User: The target is xylose isomerase from Verrucomicrobiota.

Target sequence: MSKIPVSLQLWSLRDLTKDDFAATMAKVAEIGFAGVETAGYGNLDADGAAKAIAAAGLKVSGQHVGLGALRADLTKVAAEAHLLGTKHVICPSSPRSLFISPDACAQIGEELNEIGEKLRGYGLEFHYHNHAFELVELAGRRGFDWLLDAASPRNLLCQADVFWVHTGKKDPAQFIREQGRRIKLLHIKDDKEIGGGPVDFQAVFAAAESIGSVEWYVVEVEKYNHAPIESVRLSFEQLKKWGKA

Starting minibinder: GKEEERRIEKEARKLKKKEGLSDEQFKWALKKALKPFRNEPGLKELKNIAELFLAFAAHYQEIVEAQ

Co-folded model of the target and the binder:
């Protein structure tokens, strides 16, 4: 079977991209990633970042865009996604304080639904990326369930982050199967380097491949035993050992 | 199709004149705005194409002008 391509969430190398985004893209390509997921553009603007990514031979698996930017100028967000050559826009978070009731979670979901409908009209697909706090139980259901149920799957997809699902005391593989084809992107994340923490990646990959809709495995390394670039390389090598890269 | 492309170009030229865009700004912005809809043009897409065209022209104008 053809492999799901592997990209790197650039937050993993945020100090390097702040210093020299283009040189960082060359390093990411040298490691062997097929693509990147943006989280800002470091020392460049959107046009410069798009050129640097393309010059390195990398694709863009998606663009993380904060809720503030989505609210402020959605047409700019849409233009930048197309400039980067990605169809995927991801809202990475929302205020933790809003996960206090089913109604508050549903209101977030309704707003994300409206954003997603507009982005779909610009030829884009919109996702919400979870943390652990969205999995808080509210009236017998997860806050994230209240959020997602308030939005059409046509307008809002799920970028499940397997480490944060695990941290939220839920089984990541089961969560992937539950969401099914609502998942096209996964954050492949562990406690530090991939494979060194508590996530059961064999179960995660089996679930991801069973649902048939996953387009990208997106690696993120946010804490490190080594220099960030070395921790990212070790994480990629672990994916190679598993036959996923 | 070809009829929809002509309609899109006609509306874009109205916007070019209204916004005072150079030929290069117009060509670049129009090309970028059309790319996502290449296989699915329609009346609804025309409005969305116009919005993207203006976003490209407004936010990346300095890049186009420098070239």
């Amino acid at each position: 079977m053809s492999k799901i391509p592997v990209s790197l969430q650039l937050w993993s190398l945020r100090d390097l991209t702040k210093d020299d985004f283009a040189a960082t893209m060359a390093k990411v390509a040298e490691i062997g990633f097929a693509g990147v997921e943006t989280a800002g553009y470091g020392n460049l603007d959107a046009d410069g970042a798009a050129k640097a990514i393309a010059a390195a031979g990398l694709k863009v698996s998606g663009q993380h865009v904060g809720l503030g930017a989505l609210r402020a100028d959605l047409t700019k967000v849409a233009a930048e996604a197309h400039l980067l050559g990605t169809k995927h826009v991801i809202c990475p978070s929302s205020p933790r304080s809003l996960f206090i009731s089913p109604d508050a979670c549903a209101q977030i979901g309704e707003e994300l639904n409206e954003i997603g409908e507009k982005l779909r009209g610009y030829g884009l697909e919109f996702h919400y990326h979870n943390h652990a706090f969205e999995l808080v139980e509210l009236a017998g259901r997860r806050g994230f369930d209240w959020l997602l149920d308030a939005a059409s799957p046509r307008n809002l997809l799920c970028q499940a982050d397997v480490f944060w699902v695990h941290t939220g005391k839920k089984d990541p593989a089961q969560f992937i199967r539950e969401q099914g084809r609502r998942i096209k992107l996964l954050h492949i994340k562990d406690d530090k380097e991939i494979g060194g923490g508590p996530v059961d990646f064999q179960a995660v990959f089996a679930a991801a491949e069973s649902i048939g809709s996953v387009e990208w495995y997106v690696v993120e390394v946010e804490k490190y035993n080594h220099a960030p670039i070395e921790s990212v390389r070790l994480s990629f090598e672990q994916l190679k050992k598993w036959g996923k890269a | 199709g070809k009829e929809e492309e002509r309609r899109i170009e006609k509306e874009a030229r109205k916007l070019k004149k209204k916004e005072g865009l150079s030929d290069e700004q117009f060509k670049w912005a129009l090309k970028k705005a059309l790319k996502p809809f290449r296989n699915e043009p329609g009346l609804k897409e025309l409005k969305n194409i116009a919005e993207l065209f203006l976003a490209f022209a407004a936010h990346y104008q300095e890049i186009v002008e420098a070239q």

Every structure and outcome here is a computed prediction, not a laboratory measurement.

Suppose the binder has H to R at position 59, in helix 3, where H59 makes no steady contact with the target. Does it become a poorer binder?

Model: Yes, it is predicted to be poorer. The variant has no reliable placement on the target, so there are no new contacts to explain the decline. The starting sequence remains the working design.

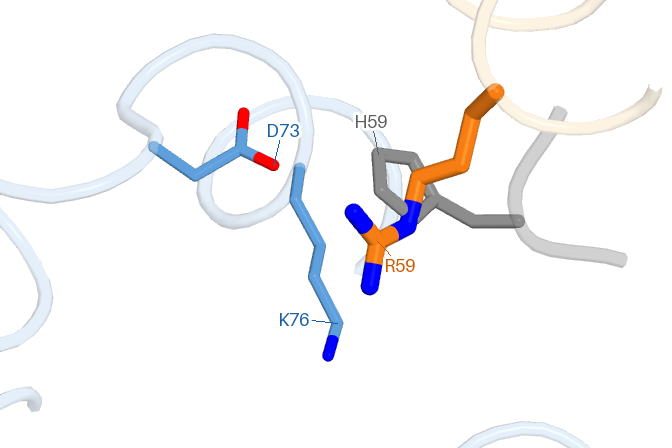
H to R at position 59, overlaid on the earlier pose, with the old side chain gray, the new one orange, and target D73 and K76 blue. Dashes in these pictures mark polar contacts in a single prediction; some don't hold up in repeat predictions, and the text doesn't count them.

User: Binder L52, in helix 3, rests against target A78 and Y122. If we introduce L to R at position 52, should we expect an improvement?

Model: No, expect a decline. No convincing bound arrangement emerges. A methyl group and an aromatic ring make natural partners for leucine, and a charged arginine is probably costly to bury there. L52 stays.

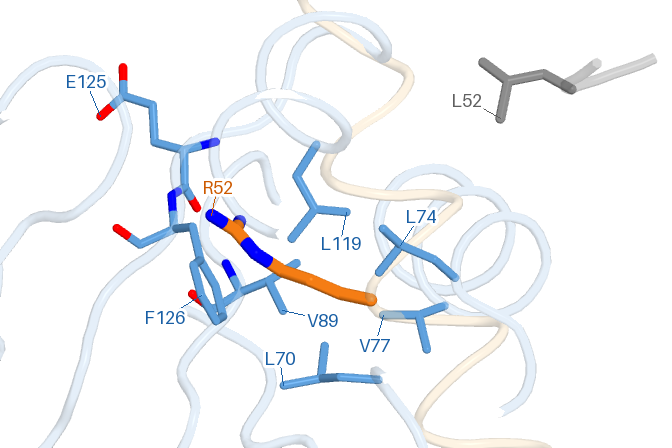
L to R at position 52, overlaid on the earlier pose, with target residues including L74, V77 and L119.

User: Back to binder H59, which lacks a steady partner. Tighter or looser binding after H to I at position 59?

Model: Looser, by prediction, so the working design is unchanged. It is uncertain where this variant sits on the target, which leaves the cause open.

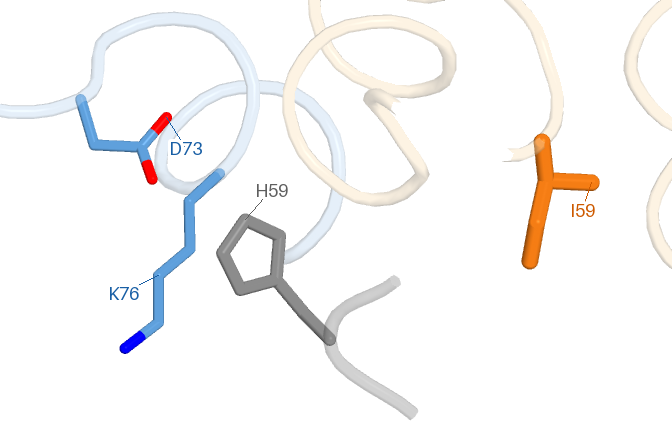
H to I at position 59, overlaid on the earlier pose, with target D73 and K76.

User: Its neighbor Y60 has no consistent target contact either. Does binding survive Y to L at position 60 intact?

Model: No, predicted binding weakens, and the variant cannot be placed with confidence. The tyrosine may support the binder's own fold, but the contacts offer no explanation. Y60 stays.

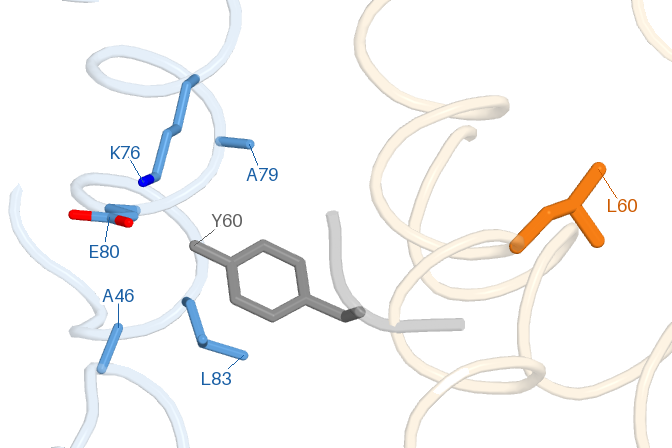
Y to L at position 60, overlaid on the earlier pose, with target residues including A79, E80 and L83.

User: Binder A55, in helix 3, touches target T75. A to I at position 55: good idea or bad idea for binding?

Model: Bad idea; modelled binding drops, and no dependable complex appears. Alanine probably lets the two helices approach closely, leaving little room for a branched side chain. The swap is dropped.

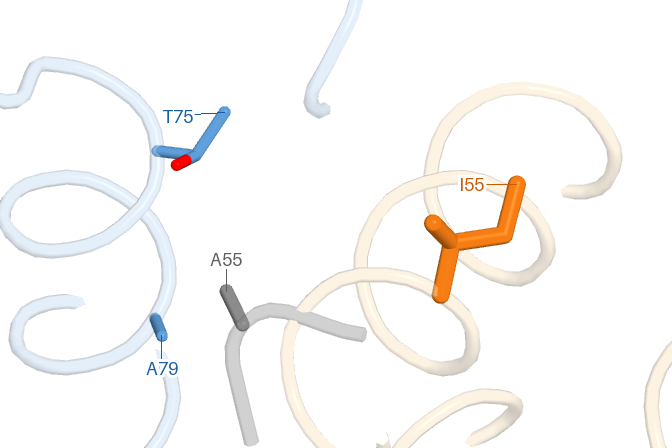
A to I at position 55, overlaid on the earlier pose, with target T75 and A79.

User: Suppose that same contact with target T75 gets A to V at position 55 instead. Is the binder poorer?

Model: Yes, the prediction is a poorer one, again without a trustworthy placement. Valine is smaller than isoleucine but also branches near the backbone. Both results suggest a tight space, though alanine's stronger preference for helices may matter too. A55 stays.

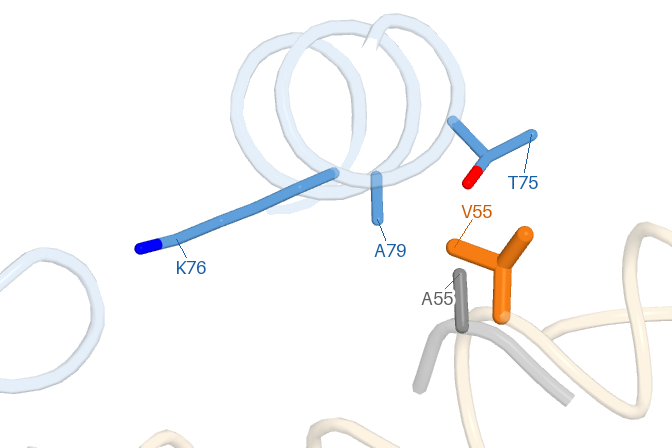
A to V at position 55, overlaid on the earlier pose, with target T75, K76 and A79.

User: Binder A58, one turn along helix 3, has no steady target partner. If we introduce A to R at position 58, should the binder improve?

Model: Yes, improvement is expected. R58 forms a hydrogen bond with target T75, its length apparently spanning a gap that alanine cannot. This variant becomes the working design.

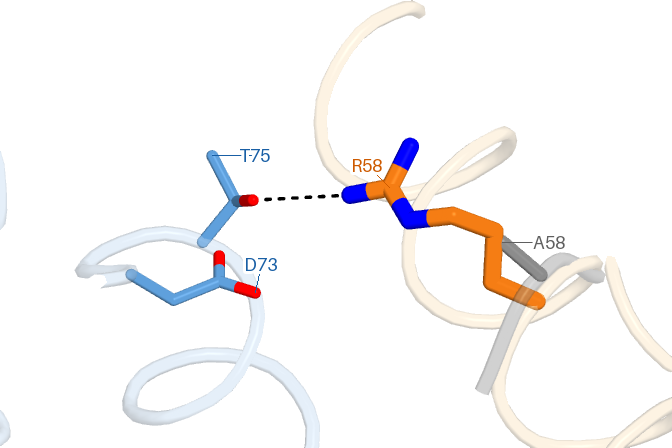
A to R at position 58, with target D73 and T75.

User: Binder N48, in helix 3, hydrogen bonds to the backbone of target G121 and lies against both G121 and Y122. Tighter or looser after N to S at position 48?

Model: Looser, as modelled. S48 still touches Y122 but loses G121, hydrogen bond included, and binder F37 also loses its contact with Y122. Serine is polar but probably too short to reach that backbone. N48 stays.

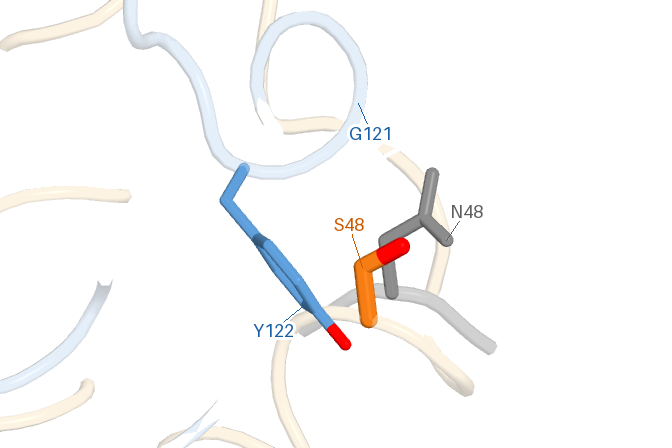
N to S at position 48, with target G121 and Y122.

User: In the working design carrying R58, binder H59 now touches target L83. Does binding survive H to I at position 59 intact?

Model: Yes, and it is predicted to improve greatly. I59 nestles against target K76 and L83, and salt bridges appear from binder R58 to target D73 and from binder E62 to K76. Isoleucine plausibly suits the leucine and the hydrocarbon stem of the lysine.

The same swap hurts the starting sequence, which differs only at position 58, so its benefit depends on context. R58 may help seat the helix where I59 can pack. The working design now carries both.

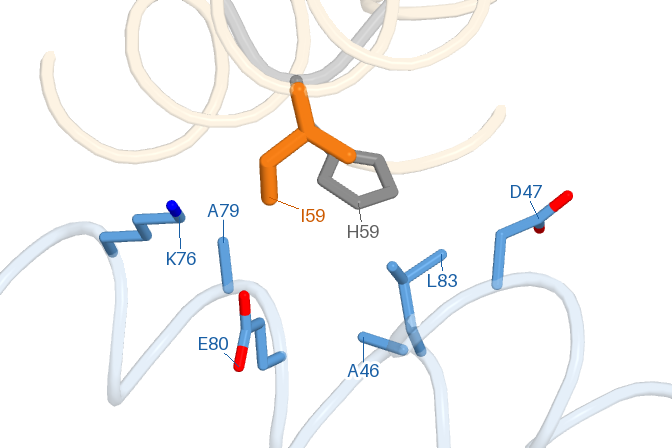
H to I at position 59, with target residues including K76, A79, E80 and L83.

User: Over in helix 2, binder P36 leans on target H82. P to A at position 36: good idea or bad idea?

Model: Good idea; predicted affinity rises. A36 keeps the H82 contact, and binder E40, in the following loop, now meets H82 too. Proline cannot donate a backbone hydrogen bond, so alanine may allow a more regular helix and a better placed loop. A36 joins the working design.

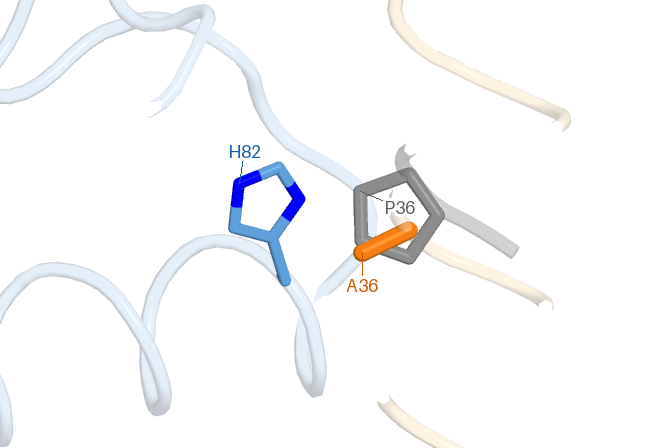
P to A at position 36, with target H82.

User: Binder I63, late in helix 3, sits against target D47. Suppose I to K at position 63 is present. Is the binder poorer?

Model: No, it is predicted to be about as good as before. K63 keeps the contact and adds a salt bridge with D47. The attraction may only repay the cost of drawing both charges away from water. The working design keeps I63.

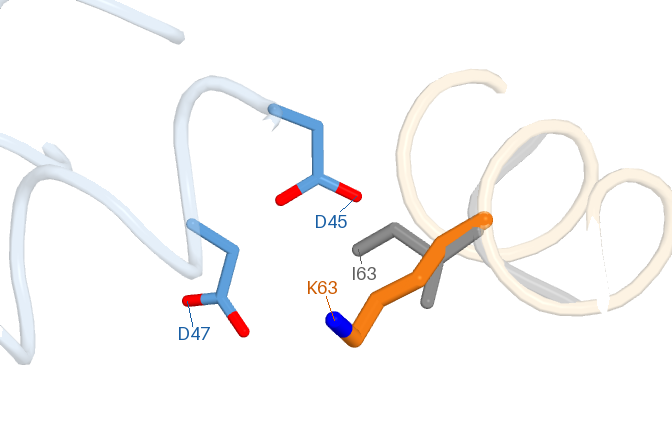
I to K at position 63, with target D45 and D47.

User: Binder N48 still touches target G121 and Y122, with its hydrogen bond to the G121 backbone. With N to I at position 48, should we expect an improvement?

Model: No, expect a decline. I48 retains only Y122, and a new contact between binder I63 and target D45 does not compensate. Serine and isoleucine both forfeit the backbone hydrogen bond, suggesting that this position needs asparagine's combination of reach and polarity. N48 stays.

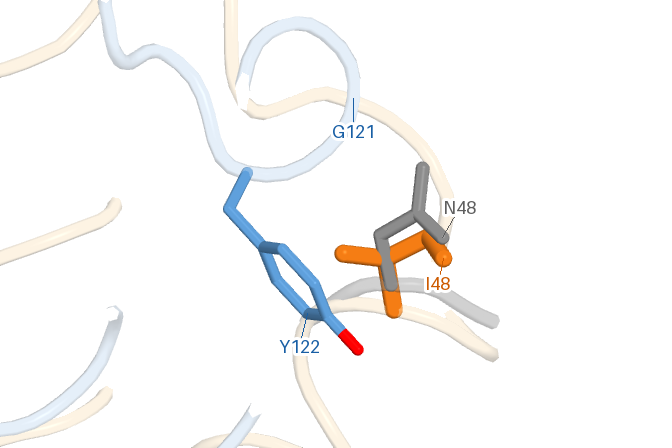
N to I at position 48, with target G121 and Y122.

User: Binder L52 now sits among target A78, A79, H82 and Y122. Tighter or looser after L to A at position 52?

Model: Far looser, according to the prediction, with no credible bound position. Alanine probably leaves this largely nonpolar hollow unfilled. Together with the arginine result, that points to a need for both bulk and hydrophobicity. L52 is retained.

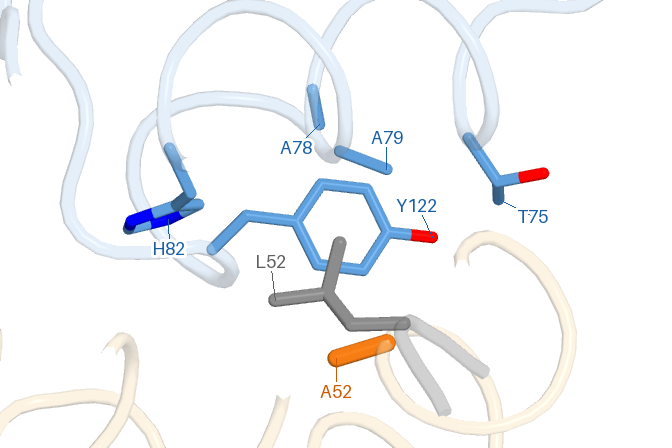
L to A at position 52, overlaid on the earlier pose, with target T75, A78, A79, H82 and Y122.

User: Binder F56, in helix 3, covers target A79 and L83. Does binding survive F to M at position 56 intact?

Model: Yes, computed binding is intact, at about the same level. M56 reaches the same residues, and binder I63 picks up a contact with target D45. The patch seems to need a sizeable nonpolar side chain, with or without a ring. The working design keeps F56.

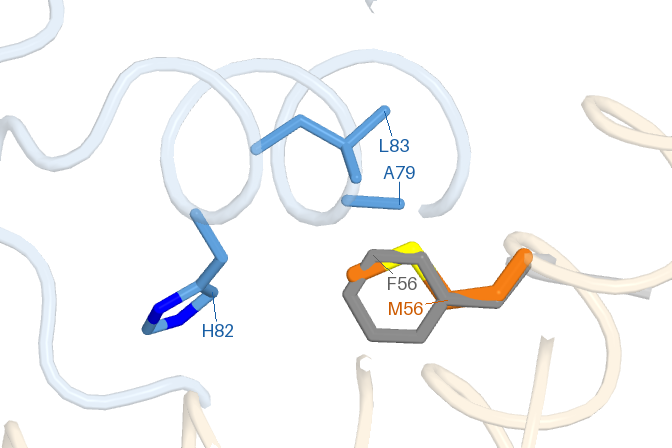
F to M at position 56, with target A79, H82 and L83.

User: Binder R58 has a salt bridge with target D73. R to K at position 58: good idea or bad idea?

Model: Neither, really. Predicted binding holds steady. K58 also bridges to D73, as fits another long, positively charged side chain. R58 remains in the working design.

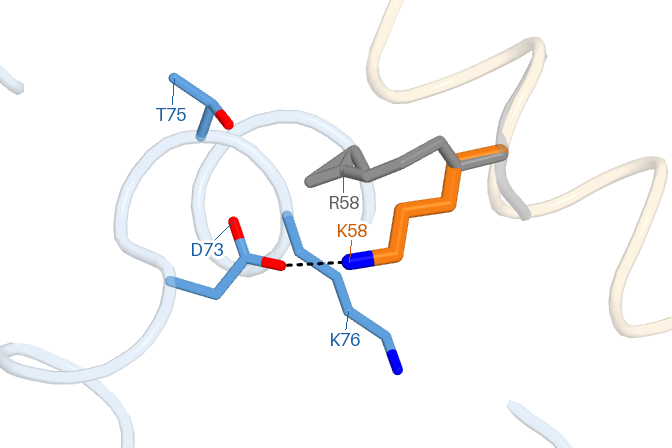
R to K at position 58, with target D73, T75 and K76.

User: Suppose that same partner of target D73 undergoes R to N at position 58. Does the binder become poorer?

Model: No, it is modelled as about equally good, although N58 has no lasting target contact. The salt bridge therefore looks dispensable with I59 and A36 present. The contacts do not explain why arginine beats alanine earlier yet only matches asparagine here. R58 stays.

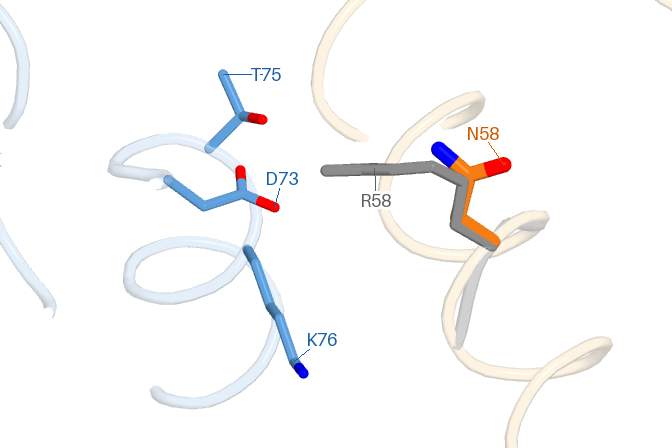
R to N at position 58, with target D73, T75 and K76.

User: Which design comes out best overall, and what does this target want from a binder?

Model: The best combines A to R at position 58, H to I at position 59 and P to A at position 36. It is predicted to be far better than the start, with a confidently modelled interface.

Final sequence: GKEEERRIEKEARKLKKKEGLSDEQFKWALKKALKAFRNEPGLKELKNIAELFLAFARIYQEIVEAQ

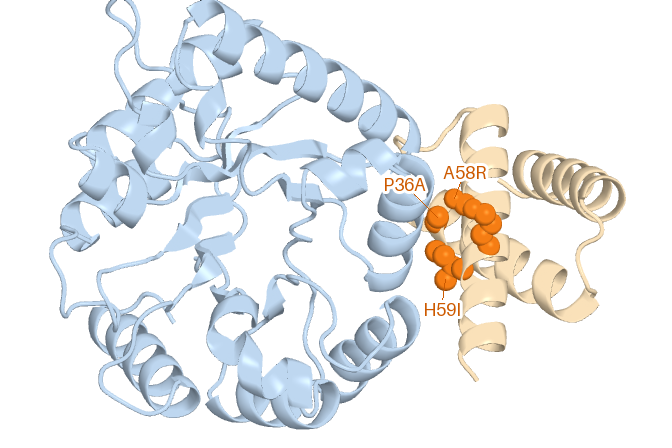
The whole final complex, with the target pale blue, the binder pale orange and the side chains that differ from the start as orange spheres.

The predictions favor a mostly nonpolar face on binder helix 3, laid along the target helix from T75 to L83. That means leucine at position 52, a small alanine at 55, and phenylalanine or methionine at 56. Isoleucine at 59, against target K76 and L83, brings a large gain alongside R58 but a loss alongside A58. In helix 2, alanine is preferred to proline at 36, facing target H82.

Among the polar positions varied, the clearest preference is for asparagine at 48, which reaches the target G121 backbone. Salt bridges appear to matter less: arginine, lysine and asparagine serve about equally at 58 in the final background, as do isoleucine and lysine at 63.

The predictions argue against arginine or alanine at 52, valine or isoleucine at 55, and giving up the hydrogen bond at 48. In the starting background, they also disfavor arginine at 59 and leucine at 60.